# Shaping a nanobody against a Sel1 repeat family protein

How does a nanobody fit a largely helical surface where oily leucines and methionines lie among charged arginines and small polar groups? That is the problem posed by this site on a Sel1 repeat family protein from Pseudomonadota.

Target sequence: MAFTDVETAEAHAAADSNDPTGEDLCKLGLLYSTGQCGVVDYVEAHKWFNLAALMGSEPAKHYRRELSGEMDGEQIAAAQRAAREWLSTRH

Starting nanobody: QLQLVESGGGLVQAGGSMRLSCAASGTGVPVMMGWHRQAPGKQRELVAKILSVYTTYDDSVKGRFTISRDNTKNTVYLQMNSLKVEDTAVYYCAAEVLGRDGDEYWGQGTQVTVSS

This is the structural model for those sequences.
Amino acid sequence: MAFTDVETAEAHAAADSNDPTGEDLCKLGLLYSTGQCGVVDYVEAHKWFNLAALMGSEPAKHYRRELSGEMDGEQIAAAQRAAREWLSTRH
Amino acid sequence: QLQLVESGGGLVQAGGSMRLSCAASGTGVPVMMGWHRQAPGKQRELVAKILSVYTTYDDSVKGRFTISRDNTKNTVYLQMNSLKVEDTAVYYCAAEVLGRDGDEYWGQGTQVTVSS
Repeated sequence: MAFTDVETAEAHAAADSNDPTGEDLCKLGLLYSTGQCGVVDYVEAHKWFNLAALMGSEPAKHYRRELSGEMDGEQIAAAQRAAREWLSTRH
Repeated sequence: QLQLVESGGGLVQAGGSMRLSCAASGTGVPVMMGWHRQAPGKQRELVAKILSVYTTYDDSVKGRFTISRDNTKNTVYLQMNSLKVEDTAVYYCAAEVLGRDGDEYWGQGTQVTVSS
């Protein structure tokens, strides 16, 4: 799935906002799973799909499951730690 | 495995207040915690949930119920004010941990009965 430059900028801005939606975070997961940032980053993508799912994105649950099948336990654990860290920084 | 233990339910008159508590213990770190309820003959439905600073409430309880959380104790609270007979239900604590598929855990439930 290809993202426009505007869509990419909006996904990053939404993650930085005070009130991100599950849909916004799911788009960020797709950005990293497809390599729009120059490389594919499954740990970062899994982090965002986890957070998106927790915030109500049903598609993110599907993407998380598929991505988990491409990752080992250390990668999944790293994504989980990153998701918890992100949550701990919210205000 | 994560275990959830609810407390605080009981009988209360309409217009009254009640506070529910749910403590999580065991292995796993819950990231989302919340409350669901099931009235007789009805499906279990979300009441409130909390993830970090983000809270969600069912429309029927907005302004009357407040969810809060003490992360140092892995405990979630539901402050229920201005209770109505329609709030009568078994209230279940729920939690999600981060995982491959996002595991959900449930408490045993606590009865809340609101009398007119």

Computation, not experiment, supplies every structure and every verdict on whether a swap helps, harms or leaves binding alone. Numbering is sequential along each chain and follows no antibody scheme. Each trial alters the parent sequence, the best nanobody so far, and its swaps are carried forward only where stated.

## CDR2 and CDR3 on the target helices

Problem 1. Binder E96, in CDR3, rests against target L54. What does E96W do?

Solution. The variant is predicted to bind far worse. No reliable pose emerges, perhaps because the bulky indole lacks room.

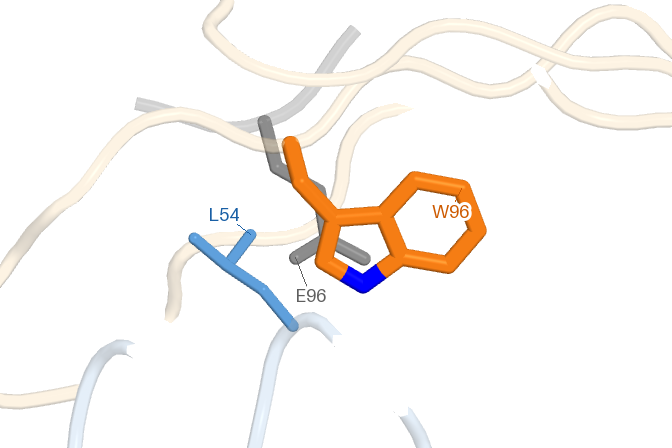
E96W beside target L54, with the old side chain gray, the new one orange and target residues blue. In every panel, a dashed line is a polar contact in that particular model; only those that persist from model to model count as bonds in the text.

Problem 2. Binder S52, in CDR2, touches target L87 and hydrogen-bonds to its backbone, while binder E96 meets target L54. How does S52Q+E96V fare?

Solution. The pair is predicted to destabilize the complex greatly, leaving its geometry uncertain. Glutamine may be too long for serine's hydrogen bond, but either swap could be responsible.

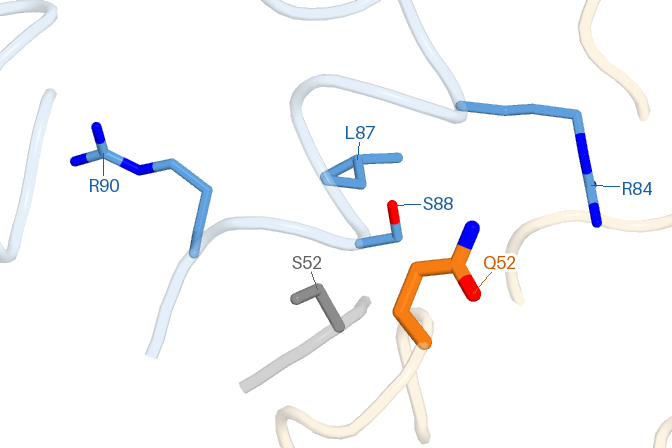
S52Q near target R84, L87, S88 and R90.

Problem 3. Binder R100, in CDR3, hydrogen-bonds with target S68 and lies against I76. What follows from R100K?

Solution. Predicted binding is about the same, and the parent sequence stays. Lysine only grazes target R64, S68, I76 and Q80, suggesting that arginine's hydrogen bonds are dispensable here.

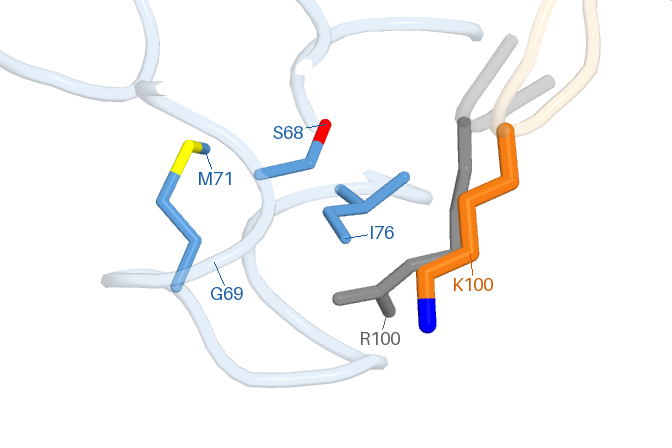
R100K with target S68, M71 and I76.

Problem 4. In CDR3, binder L98 contacts target N50, Q80 and R84, and binder R100 engages target S68 and I76. What about L98R+R100E?

Solution. Much worse binding is predicted, with no trustworthy pose. Placing arginine near target R84 may cause repulsion, though the charge reversal at binder position 100 could also matter.

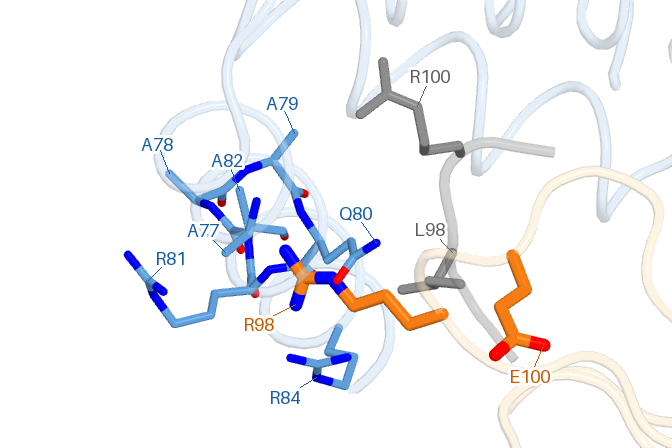
L98R+R100E laid onto the parent's pose, near target Q80, R81 and R84.

## Around the CDR2 tyrosine and CDR3 aspartate

Problem 5. Binder Y54 nestles among target P20, M55, W86 and R90. Binder D101 forms a salt bridge with target R65, and its backbone hydrogen-bonds to target R64. How does Y54N+D101N compare?

Solution. It is predicted to bind far worse and cannot be placed reliably. Asparagine probably covers too little of the ring's surface, although neither swap is tested alone.

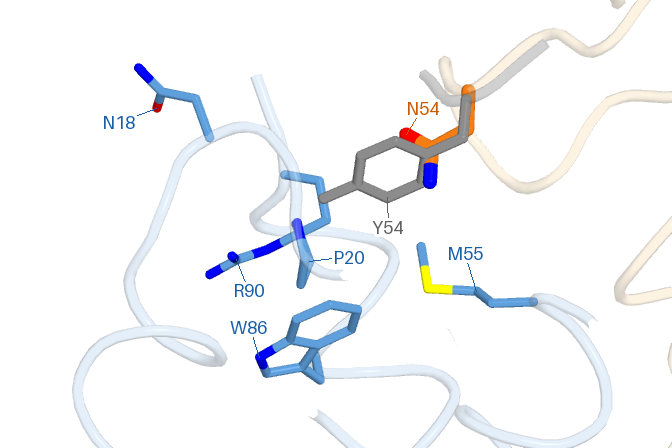
Y54N laid onto the parent's pose, among target P20, M55, W86 and R90.

Problem 6. In CDR2, binder L51 touches target L54 and L87, while binder Y54 occupies the patch around target M55. What does L51W+Y54W do?

Solution. Strong destabilization of the complex is predicted. The contacts are unresolved, but two indoles may overcrowd this region.

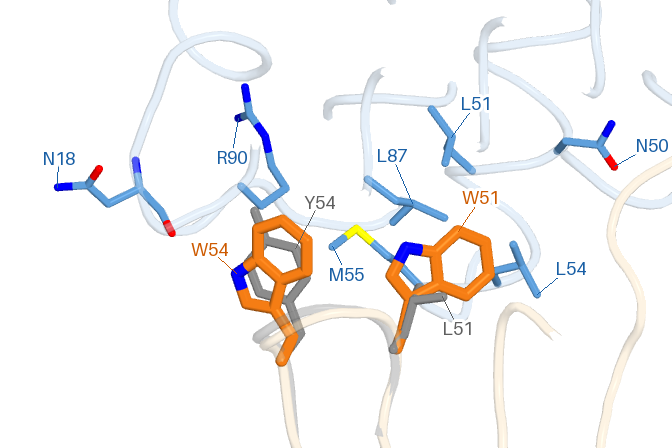
L51W+Y54W laid onto the parent's pose, near target L54, M55, L87 and R90.

Problem 7. Y54G removes the binder side chain that meets target P20, M55, W86 and R90. What happens?

Solution. The nanobody is predicted to bind far worse, with no dependable pose. This lone swap shows that the position matters, probably through ring packing, though glycine may also loosen the loop.

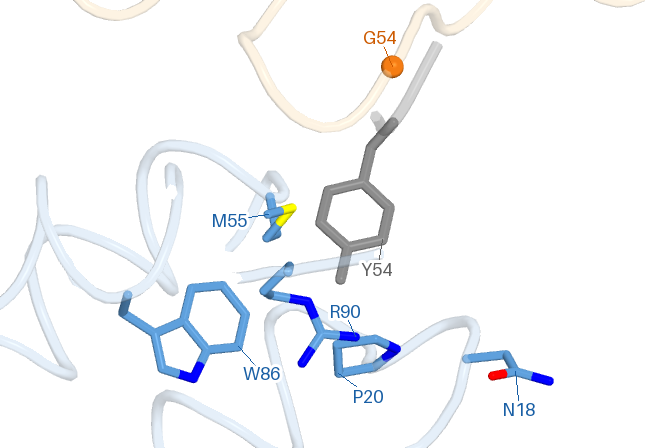
Y54G among target P20, M55, W86 and R90.

Problem 8. Binder M32, in CDR1, contacts target L54, and binder D101 engages target R64 and R65. How does M32L+D101L fare?

Solution. Together they are predicted to destabilize the complex severely, and its arrangement is unclear. Leucine, with no polar group, may be a poor neighbor for the target arginines.

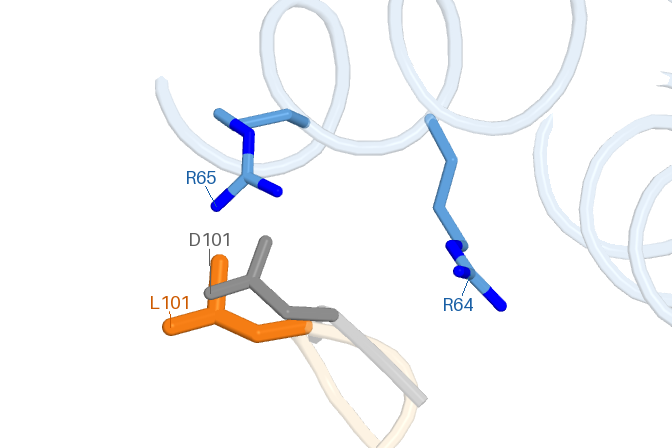
D101L beside target R64 and R65.

## The target's arginines

Problem 9. Binder V29, in CDR1, only brushes target R84. What is the effect of V29D?

Solution. This variant is predicted to bind better and becomes the parent sequence. Aspartate settles against target R84, plausibly drawn by the opposite charge.

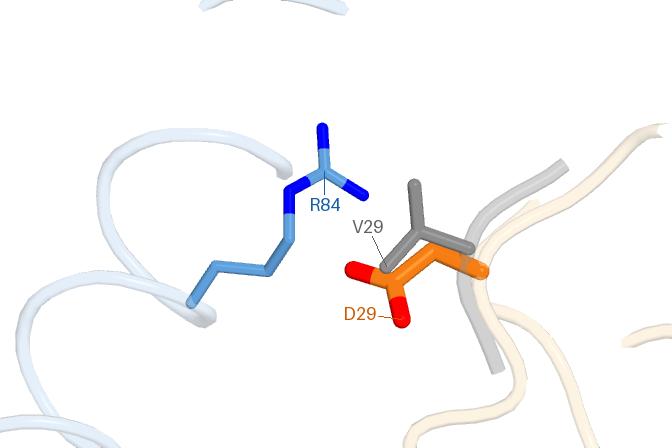
V29D beside target R84.

Problem 10. Binder V53, in CDR2, lies against target R90 and H91, while binder D101 meets target R64 and R65. What does V53F+D101E do?

Solution. It is predicted to bind much worse, and no clear pose results. Charge is conserved, so extra size at either position may be the difficulty.

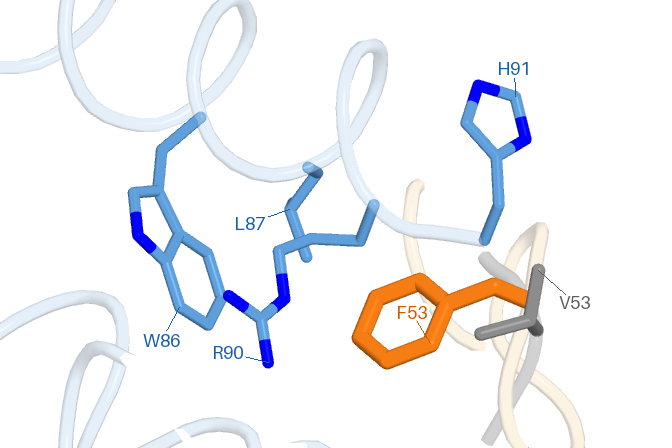
V53F near target W86, L87, R90 and H91.

Problem 11. Binder V53 touches target R90 and H91, and binder Y54 touches target P20, M55, W86 and R90. What about V53Q+Y54F?

Solution. The swaps are predicted to destabilize the complex sharply. Without a credible pose, the loss of tyrosine's hydroxyl and the replacement of compact valine both remain possible causes.

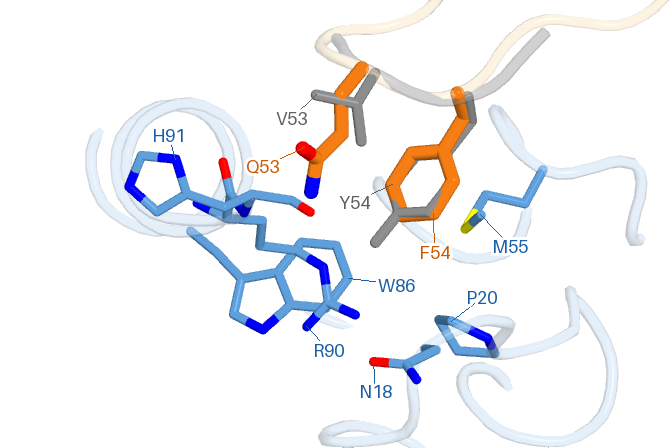
V53Q+Y54F with target P20, M55, W86, R90 and H91.

Problem 12. Binder G99, in CDR3, skims target H46, N50, R64 and Q80. Binder D101 touches target R65 and bonds through its backbone to target R64. How does G99S+D101Y compare?

Solution. Better binding is predicted, and both swaps join the parent sequence. The serine's backbone hydrogen-bonds to target N50, while tyrosine keeps the bond to target R64 and lies across R65 and S68. Either the new bond or the broader packing could explain the gain.

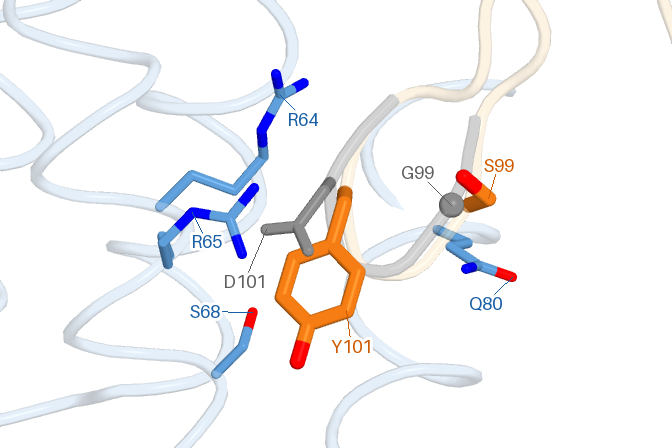
G99S+D101Y with target R64, R65, S68 and Q80.

## Along the target's C-terminal helix

Problem 13. In CDR2, binder K49 hardly reaches target L54, and binder S52 hydrogen-bonds to the backbone of target L87. What follows from K49S+S52Y?

Solution. The design is predicted to bind far worse. Binder S49 has no steady contact, and Y52 touches target L87 and S88 without the hydrogen bond. Binder Y54 gains a hydrogen bond to target R90, but binder V31, L51 and Y54 lose packing against target L87, M55 and W86, respectively. The larger residue may shift the surrounding loops.

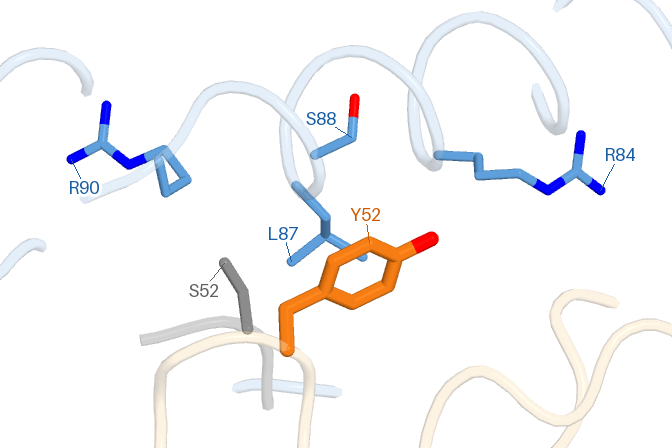
S52Y near target R84, L87, S88 and R90.

Problem 14. In CDR3, binder L98 now sits against target N50, A83 and R84, while binder G102 grazes target R64. What does L98N+G102D do?

Solution. It is predicted to destabilize the complex greatly, with no settled placement. Losing leucine's nonpolar bulk is a plausible cause, as is losing glycine's flexibility.

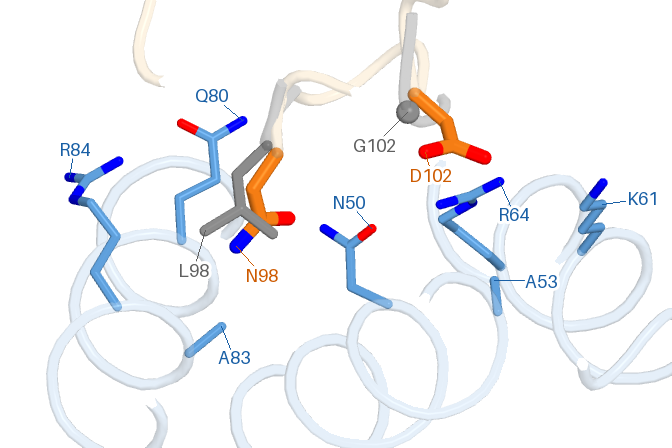
L98N+G102D laid onto the parent's pose, near target N50, R64, A83 and R84.

Problem 15. In the current parent sequence, binder D29 lightly touches target R84, and binder R100 holds target S68 and I76. How does D29W+R100H fare?

Solution. Far worse binding is predicted. Tryptophan leans on target R84, histidine retains only target I76, and binder S99 loses its bond to target N50. Lost charge attraction, a disturbed CDR3 or both may be responsible.

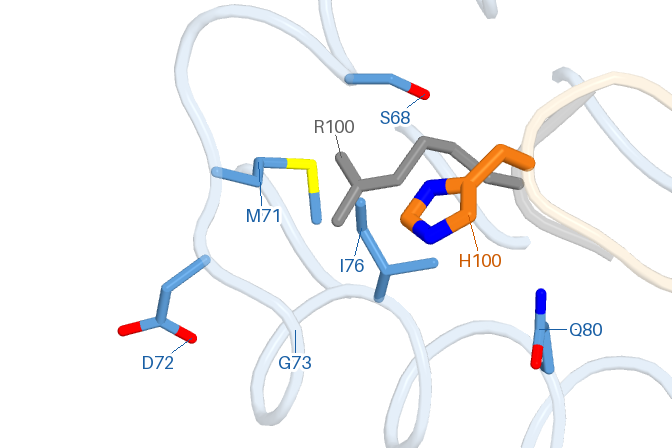
R100H with target S68, M71, I76 and Q80.

Problem 16. In CDR1, binder V31 contacts target L54 and L87, and binder M32 also meets target L54. What is the effect of V31A+M32L?

Solution. The pair is predicted to stabilize the complex and is kept. Alanine only brushes target L54, R84 and L87, leucine grazes target L54, and binder Y54 loses its packing against target W86. These contacts do not explain the gain. Since M32L is tolerated here, D101L seems the likelier liability in trial 8, although the backgrounds differ.

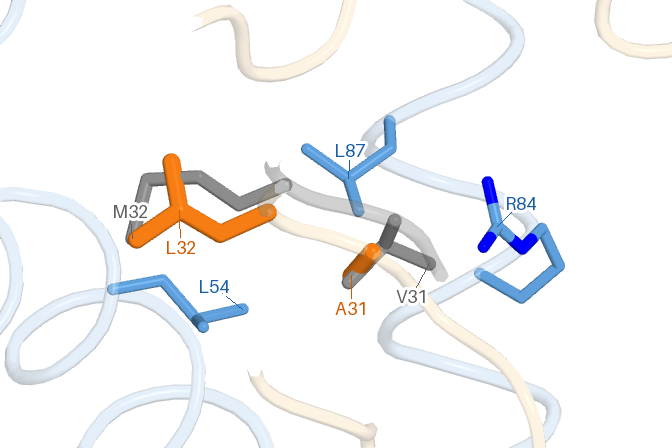
V31A+M32L near target L54, R84 and L87.

## The whole interface

The best design carries V29D+V31A+M32L+G99S+D101Y. It is predicted to bind far better than the start, with a confidently modelled interface.

Final nanobody: QLQLVESGGGLVQAGGSMRLSCAASGTGDPALMGWHRQAPGKQRELVAKILSVYTTYDDSVKGRFTISRDNTKNTVYLQMNSLKVEDTAVYYCAAEVLSRYGDEYWGQGTQVTVSS

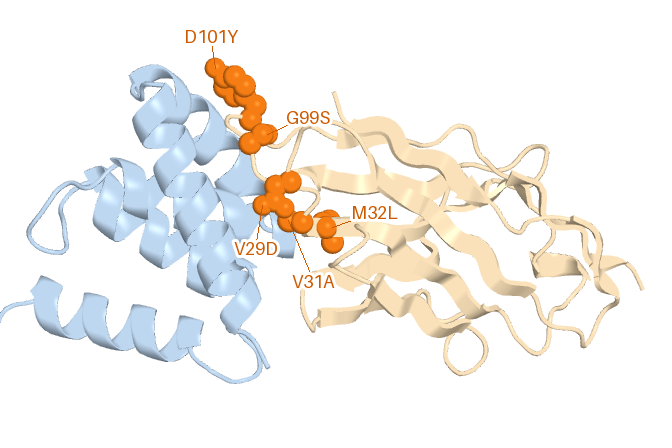
The final complex, with the target pale blue, the binder pale orange and side chains that differ from the start as orange spheres.

In CDR2, the predictions favor nonpolar L51 against target L54, M55 and L87, small S52 bonding to the backbone of target L87, and compact V53 beside target R90 and H91. Binder Y54 supplies a ring for target P20, M55 and R90. In CDR1, they favor acidic D29, which forms a salt bridge with target R84 in the final model, and binder A31 and L32 as a pair.

In CDR3, they favor E96 against target L54, nonpolar L98 near target A83 and R84, and S99 with Y101, whose backbones bond to target N50 and R64. A long, basic side chain suits binder position 100, near target S68 and I76.

The predictions argue most directly against tryptophan at binder position 96 and glycine at 54. Paired swaps also caution, less conclusively, against enlarging binder positions 51 to 53, otherwise replacing Y54, or making position 98 polar.